User: The target is a helix-turn-helix protein.

Target sequence: MSNFGDRLRELRKLNKITQKQLSIDIHISERGVQSYESNEKKPGLDVLIALSDYFNVSLDYLAGLSDNPKINK

Starting minibinder: MKTLREAAREFYEAVKRDVEAGRRGPSEEARRAFARLARRLRQHRDYFSPALAEFIIENLESRARRPSPSLVETLRRLVGHLPADA

Predicted structure:
């Protein structure tokens, strides 16, 4: 998931929210958000699902495995 | 054969029953349901990339060794992410 941090930062900036606000909204620490965006830390399944729900984008897109952000339902 | 969502729902329900029963390890029902779910995840290459499918399987496999309320919640959310017709 080498692209996860870059995509997370991009999505956050598009939604015009801070790292702190995102951390509050998805119930993780602000340090955790910083670590994900810098690619210091890889997300677990729970974090991927939470971000997918929050930004309404596909899990594959967040994981850097697809350029299509649409959720297939 | 069961759909991907049906397989995930069955695993969710089995883990939920294990947690409600206070079990410290997975029931046989939960082990069988996980095996079916893993098989379906590997077969749905059009919905999930193979790498994502394996990531999901590995996460769930490690966590299935000890049923927990957090796993129940993860599975509830995962079922909602899966296509109804796949």
């Amino acid at each position: 998931m080498s692209n996860f941090g870059d995509r997370l930062r991009e999505l956050r900036k598009l939604n015009k929210i801070t790292q702190k606000q995102l951390s509050i909204d998805i119930h993780i620490s602000e340090r955790g958000v910083q670590s994900y965006e810098s690619n210091e830390k890889k997300p677990g399944l729970d974090v991927l699902i939470a971000l997918s729900d929050y930004f309404n984008v596909s899990l594959d897109y967040l994981a850097g495995l697809s350029d299509n952000p649409k959720i297939n339902k | 054969m069961k759909t991907l969502r049906e397989a995930a729902r069955e695993f969710y329900e089995a883990v939920k029953r294990d947690v409600e029963a206070g079990r410290r390890g997975p029931s046989e029902e939960a082990r069988r349901a996980f095996a079916r779910l893993a098989r379906r995840l590997r077969q749905h290459r059009d919905y999930f990339s193979p790498a994502l499918a394996e990531f999901i399987i590995e996460n769930l496999e490690s966590r299935a060794r000890r049923p927990s309320p957090s796993l129940v919640e993860t599975l509830r959310r995962l079922v909602g992410h899966l296509p109804a017709d796949a």

All structures here are computer models, and the effects on binding are predicted from them rather than measured.

What does R to W at position 77, in the binder's helix 4, do?

Reply: The mutant ranks lower than the start, which remains the baseline. R77 touches target A50 and forms a salt bridge with D53. Tryptophan reaches target I49 and L59 and hydrogen-bonds to D53, but that apparently does not offset its bulk or the lost charge pairing.

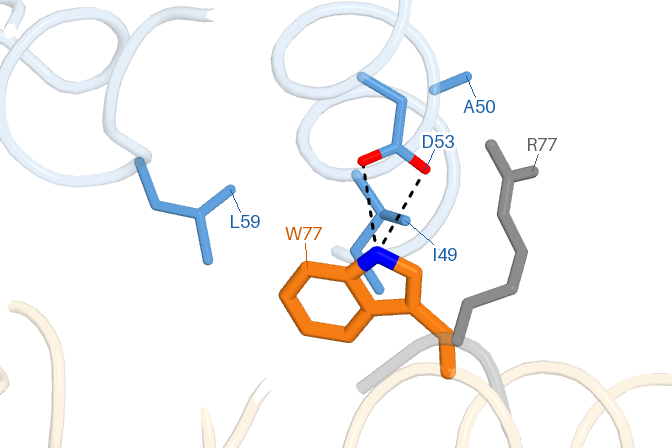
R to W at position 77, with the old side chain gray, the new one orange, and target I49, A50, D53 and L59 blue. Dashes in these pictures mark polar contacts in a single prediction; the text counts only contacts that most of the models share.

User: And R to N at position 63, in helix 3?

Reply: It is predicted to be neutral and is not kept. The shorter, uncharged asparagine loses a salt bridge to target D46, suggesting that this pairing contributes little.

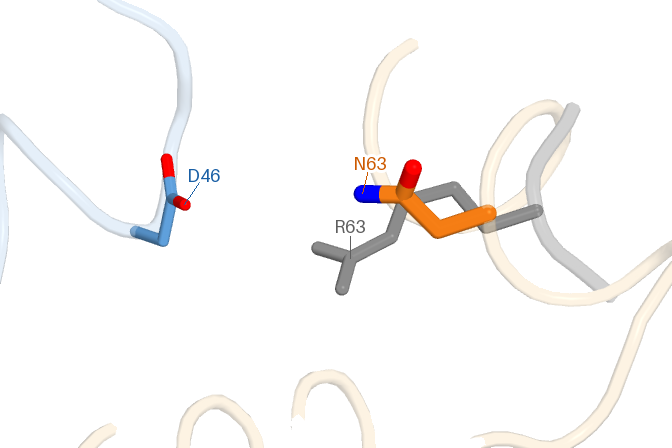
R to N at position 63, beside target D46.

User: What about L to K at position 60, in the same helix?

Reply: This is expected to reduce affinity sharply. L60 rests against target L45, whereas the mutant cannot be placed reliably on the target. A charge is probably costly beside that hydrophobic side chain.

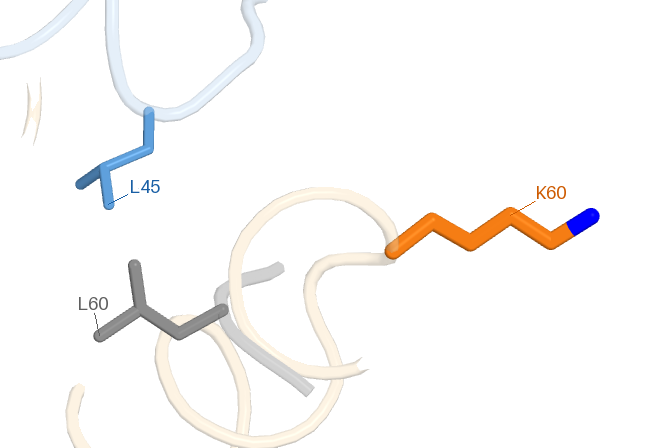
L to K at position 60, overlaid on the baseline pose near target L45.

User: How do F to L at position 55, in helix 3, and T to V at position 74, in helix 4, fare?

Reply: Together they rank lower. F55 covers target M1, G44, L45 and L48, while leucine holds no lasting contact. Valine keeps threonine's packing against target L45 and D46 but lacks the hydroxyl that bonds to D46. Either loss could be responsible.

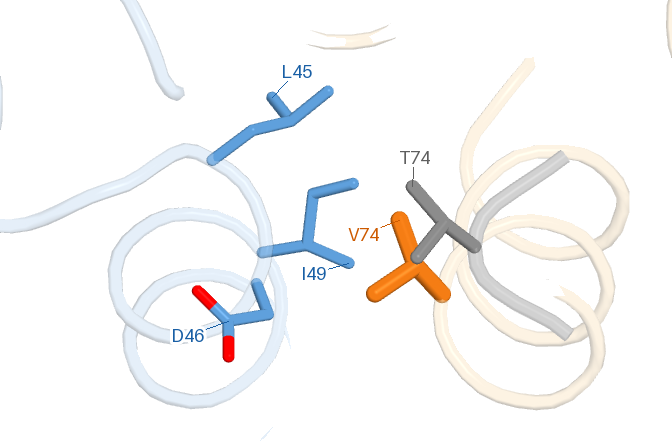
T to V at position 74, with target L45, D46 and I49.

User: What happens with L to A at position 60?

Reply: The replacement is predicted to be deleterious. Alanine falls short of target L45, so the position seems to need reach as well as nonpolar character.

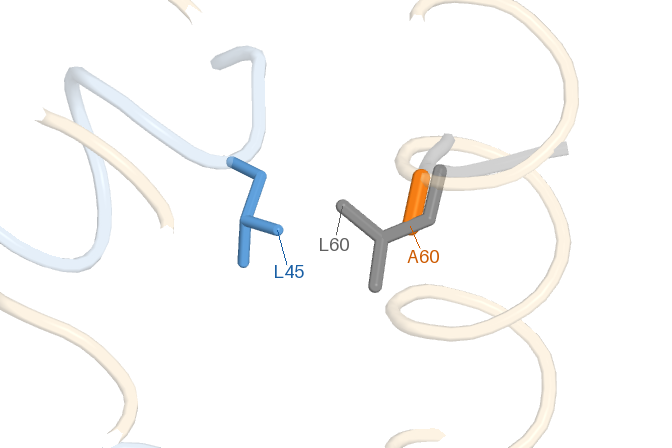
L to A at position 60, near target L45.

User: And T to F at position 74?

Reply: That mutant ranks far lower. Threonine fits against target L45 and D46, but phenylalanine yields no dependable binding arrangement. The ring is probably too large for the space.

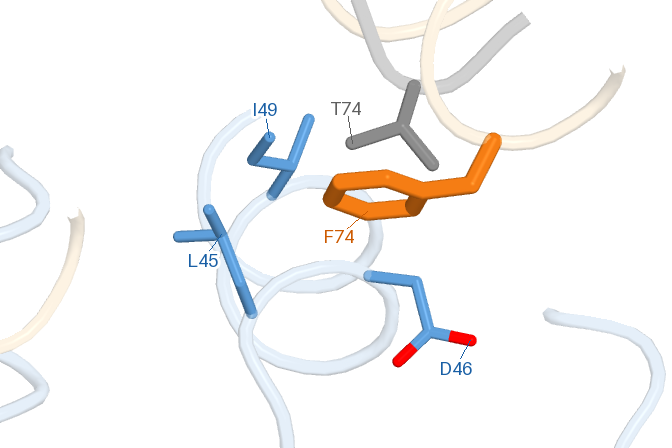
T to F at position 74, with target L45, D46 and I49.

User: What about A to E at position 51 with L to M at position 52, both in helix 3?

Reply: The pair is expected to enhance affinity and becomes the baseline. Glutamate touches target L65, as alanine does. Methionine keeps leucine's contacts with target L59 and D60 and adds L65. Its flexible reach may explain the gain, though neither replacement is tested alone.

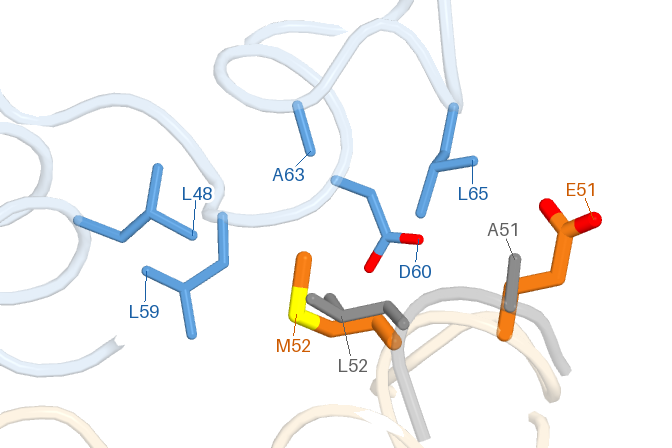
A to E at position 51 and L to M at position 52, with target L59, D60 and L65.

User: How about S to Y at position 49, in the loop before helix 3, plus T to R at position 74?

Reply: They are predicted to be strongly deleterious. In the baseline, S49 hydrogen-bonds to target D60 through both backbone and side chain, and T74 bonds to target D46. The mutant has no trustworthy placement, perhaps because larger residues crowd these close contacts.

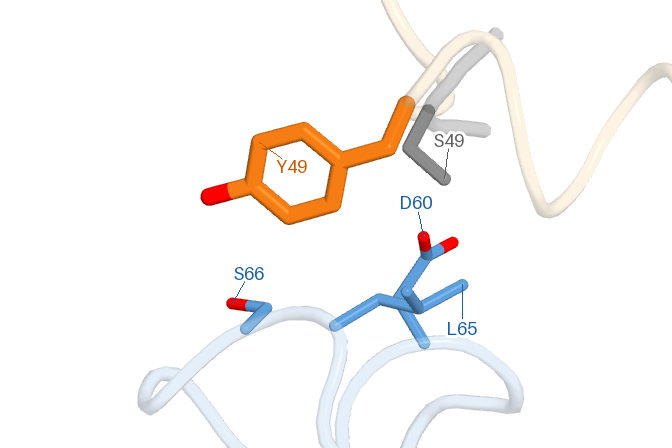
S to Y at position 49, overlaid on the baseline pose near target D60, L65 and S66.

User: What comes of combining E to L at position 51, M to Y at position 52, R to N at position 77 and, in the tail, P to H at position 83?

Reply: The combination ranks far lower. Baseline E51 and M52 together cover target L59, D60 and L65, R77 grazes I49 and A50, and P83 meets N72. The mutant's modelled complex is too uncertain to single out a cause.

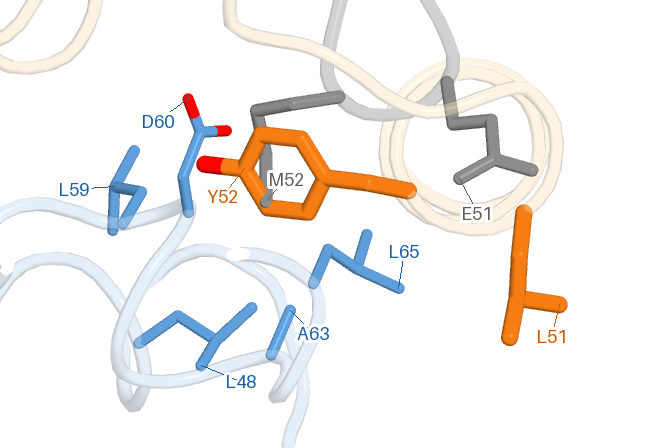
E to L at position 51 and M to Y at position 52, with target L59, D60 and L65.

User: And I to L at position 56, in helix 3?

Reply: A large reduction in affinity is expected. Both isomers touch target L45, and binder R77 even regains its salt bridge to target D53, so the contacts do not explain the drop. Isoleucine's particular branching may matter.

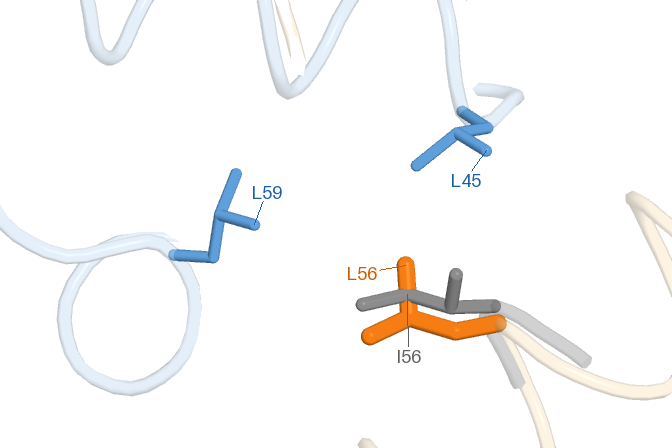
I to L at position 56, with target L45 and L59.

User: What does N to Q at position 59, also in helix 3, do?

Reply: It is predicted to be beneficial and joins the baseline. Asparagine only leans on target L45. Glutamine, one carbon longer, also reaches G44 and hydrogen-bonds to the L45 backbone, plausibly anchoring the helix. Elsewhere, binder P83 gains contact with target K73.

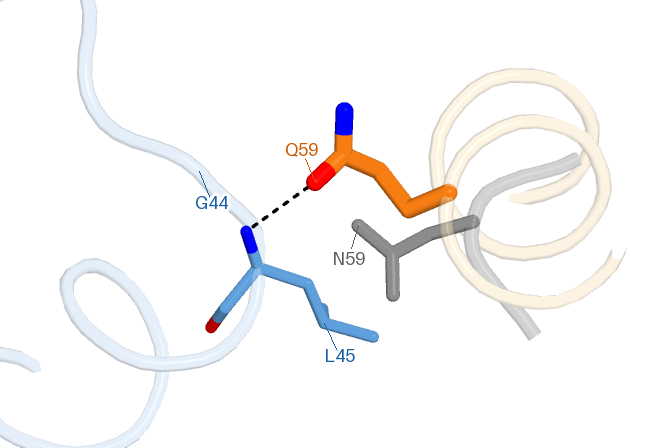
N to Q at position 59, beside target G44 and L45.

User: How about D to S at position 85, in the tail?

Reply: The mutant ranks about level, so the baseline stands. Either residue merely brushes target K73, and the negative charge appears dispensable.

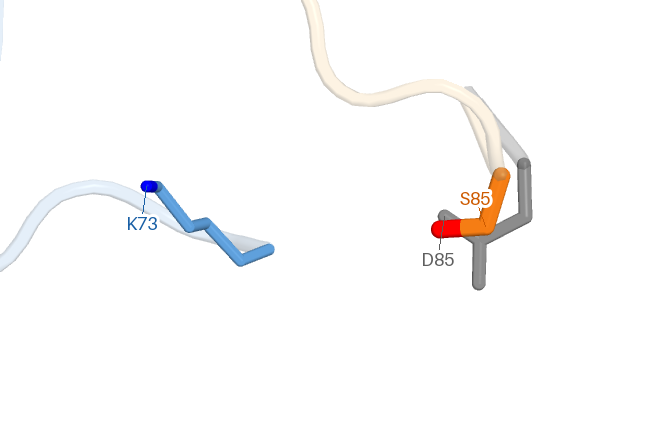
D to S at position 85, near target K73.

User: And M to I at position 52?

Reply: This one ranks lower. Isoleucine meets target L59, D60 and L65 just as methionine does, so lost partners are not the explanation. A flexible, unbranched chain may simply fit better.

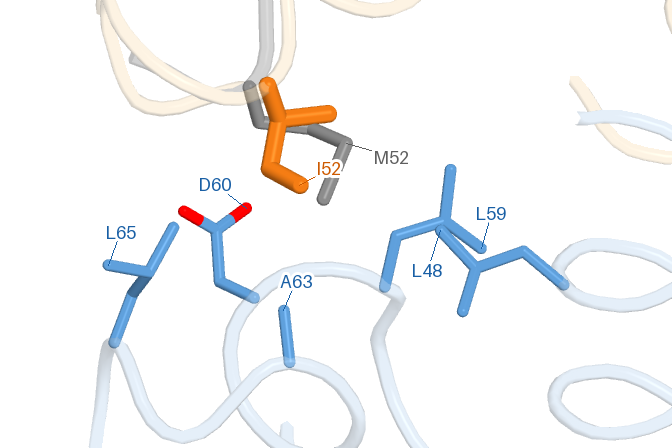
M to I at position 52, with target L59, D60 and L65.

User: What about E to R at position 51, F to Y at position 55, I to V at position 56 and L to F at position 60?

Reply: The set is predicted to be highly deleterious. Position 51 still touches target L65, and positions 56 and 60 still touch L45. Tyrosine bonds to the backbone of target P43 but gives up G44 and L45. Hydrogen bonds from binder Q59 to target L45 and from binder D46 to target N72 also disappear. The interface may shift, but no single replacement can be blamed.

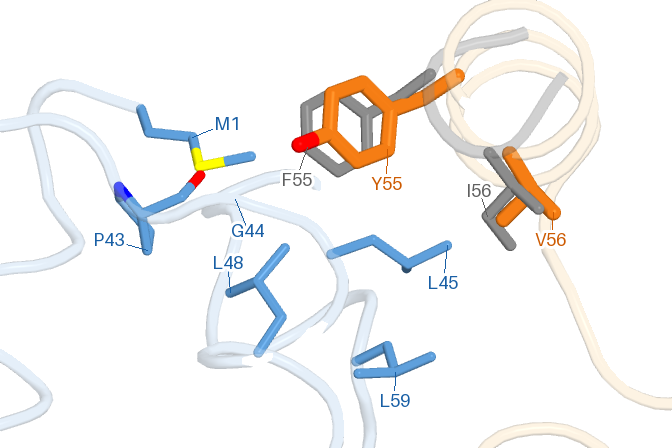
F to Y at position 55 and I to V at position 56, with target M1, P43, G44, L45 and L48.

User: How does R to W at position 77 fare alongside P to D at position 83?

Reply: The pair is expected to reduce affinity. Like arginine in this baseline, tryptophan only skims target D46, I49 and A50. Aspartate loses proline's contact with target K73, and binder H81 leaves target L59, so packing seems to be lost without compensation.

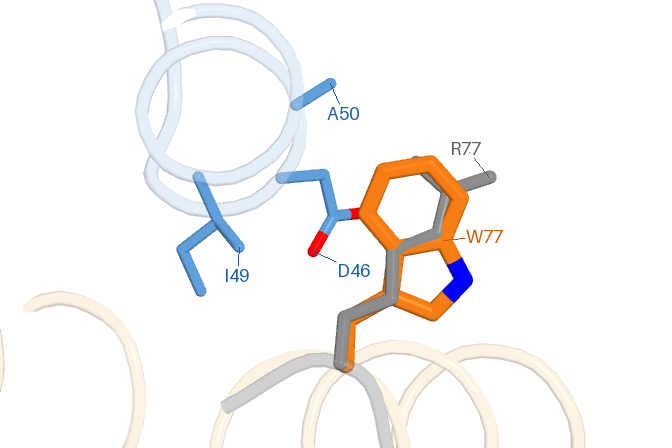
R to W at position 77, with target D46, I49 and A50.

User: And G to N at position 80, in helix 4?

Reply: The prediction is neutral, and glycine stays. Neither residue engages the target consistently, which probably explains the tolerance.

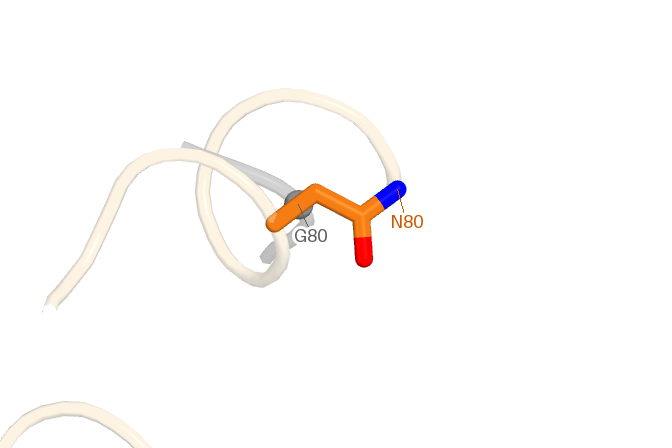
G to N at position 80, with no target residue close enough to show.

User: What about K to M at position 2, R to L at position 77, D to S at position 85 and A to V at position 86?

Reply: This mutant ranks higher and becomes the baseline. Leucine settles against target D46 and I49, where arginine makes only glancing contact. Positions 2 and 86, in the terminal loops, have no stable target partner before or after, and position 85 still just grazes K73. Since S85 alone is neutral, L77 is the likeliest contributor, although it is not isolated.

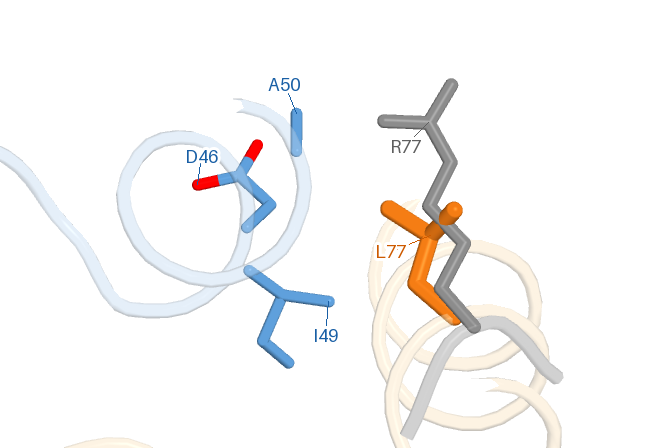
R to L at position 77, with target D46, I49 and A50.

User: Which design ranks highest overall?

Reply: That latest baseline, which ranks far above the start and has a confidently predicted interface. It carries M2, E51, M52, Q59, L77, S85 and V86.

Its sequence: MMTLREAAREFYEAVKRDVEAGRRGPSEEARRAFARLARRLRQHRDYFSPEMAEFIIEQLESRARRPSPSLVETLRLLVGHLPASV

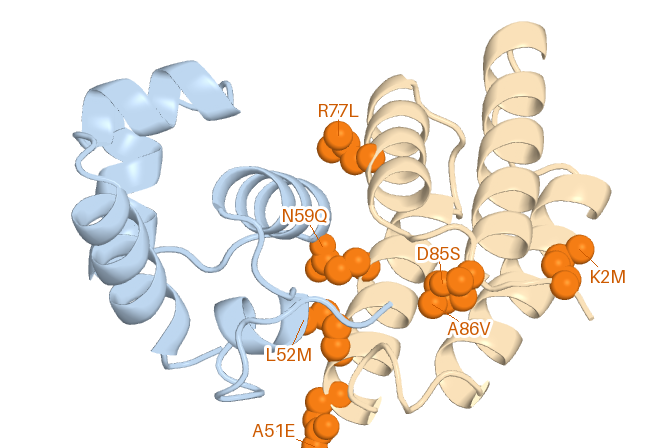
The final complex, with the target pale blue, the binder pale orange and side chains that differ from the start as orange spheres.

User: What does this target want from a binder?

Reply: The predictions favor closely fitted nonpolar side chains over target L45, L48, I49, L59 and L65. On binder helix 3, aromatic F55, branched I56 and L60 surround target L45, while flexible M52, introduced with E51, spans target L59 to L65. On helix 4, compact T74 sits against target L45 and D46, and L77 and L78 cover I49.

Hydrogen bonds border this patch, from binder S49 to target D60, Q59 to the target L45 backbone, and H81 to target D53. The salt bridge from position 63 appears optional.

The predictions disfavor lysine or alanine at 60, leucine at 56, isoleucine at 52, tryptophan at 77 and bulky residues at 74. Replacing S49 or F55 also fares poorly, though only combinations test this. Shape seems to count as much as hydrophobicity, since even exchanging isomers can sharply lower predicted affinity.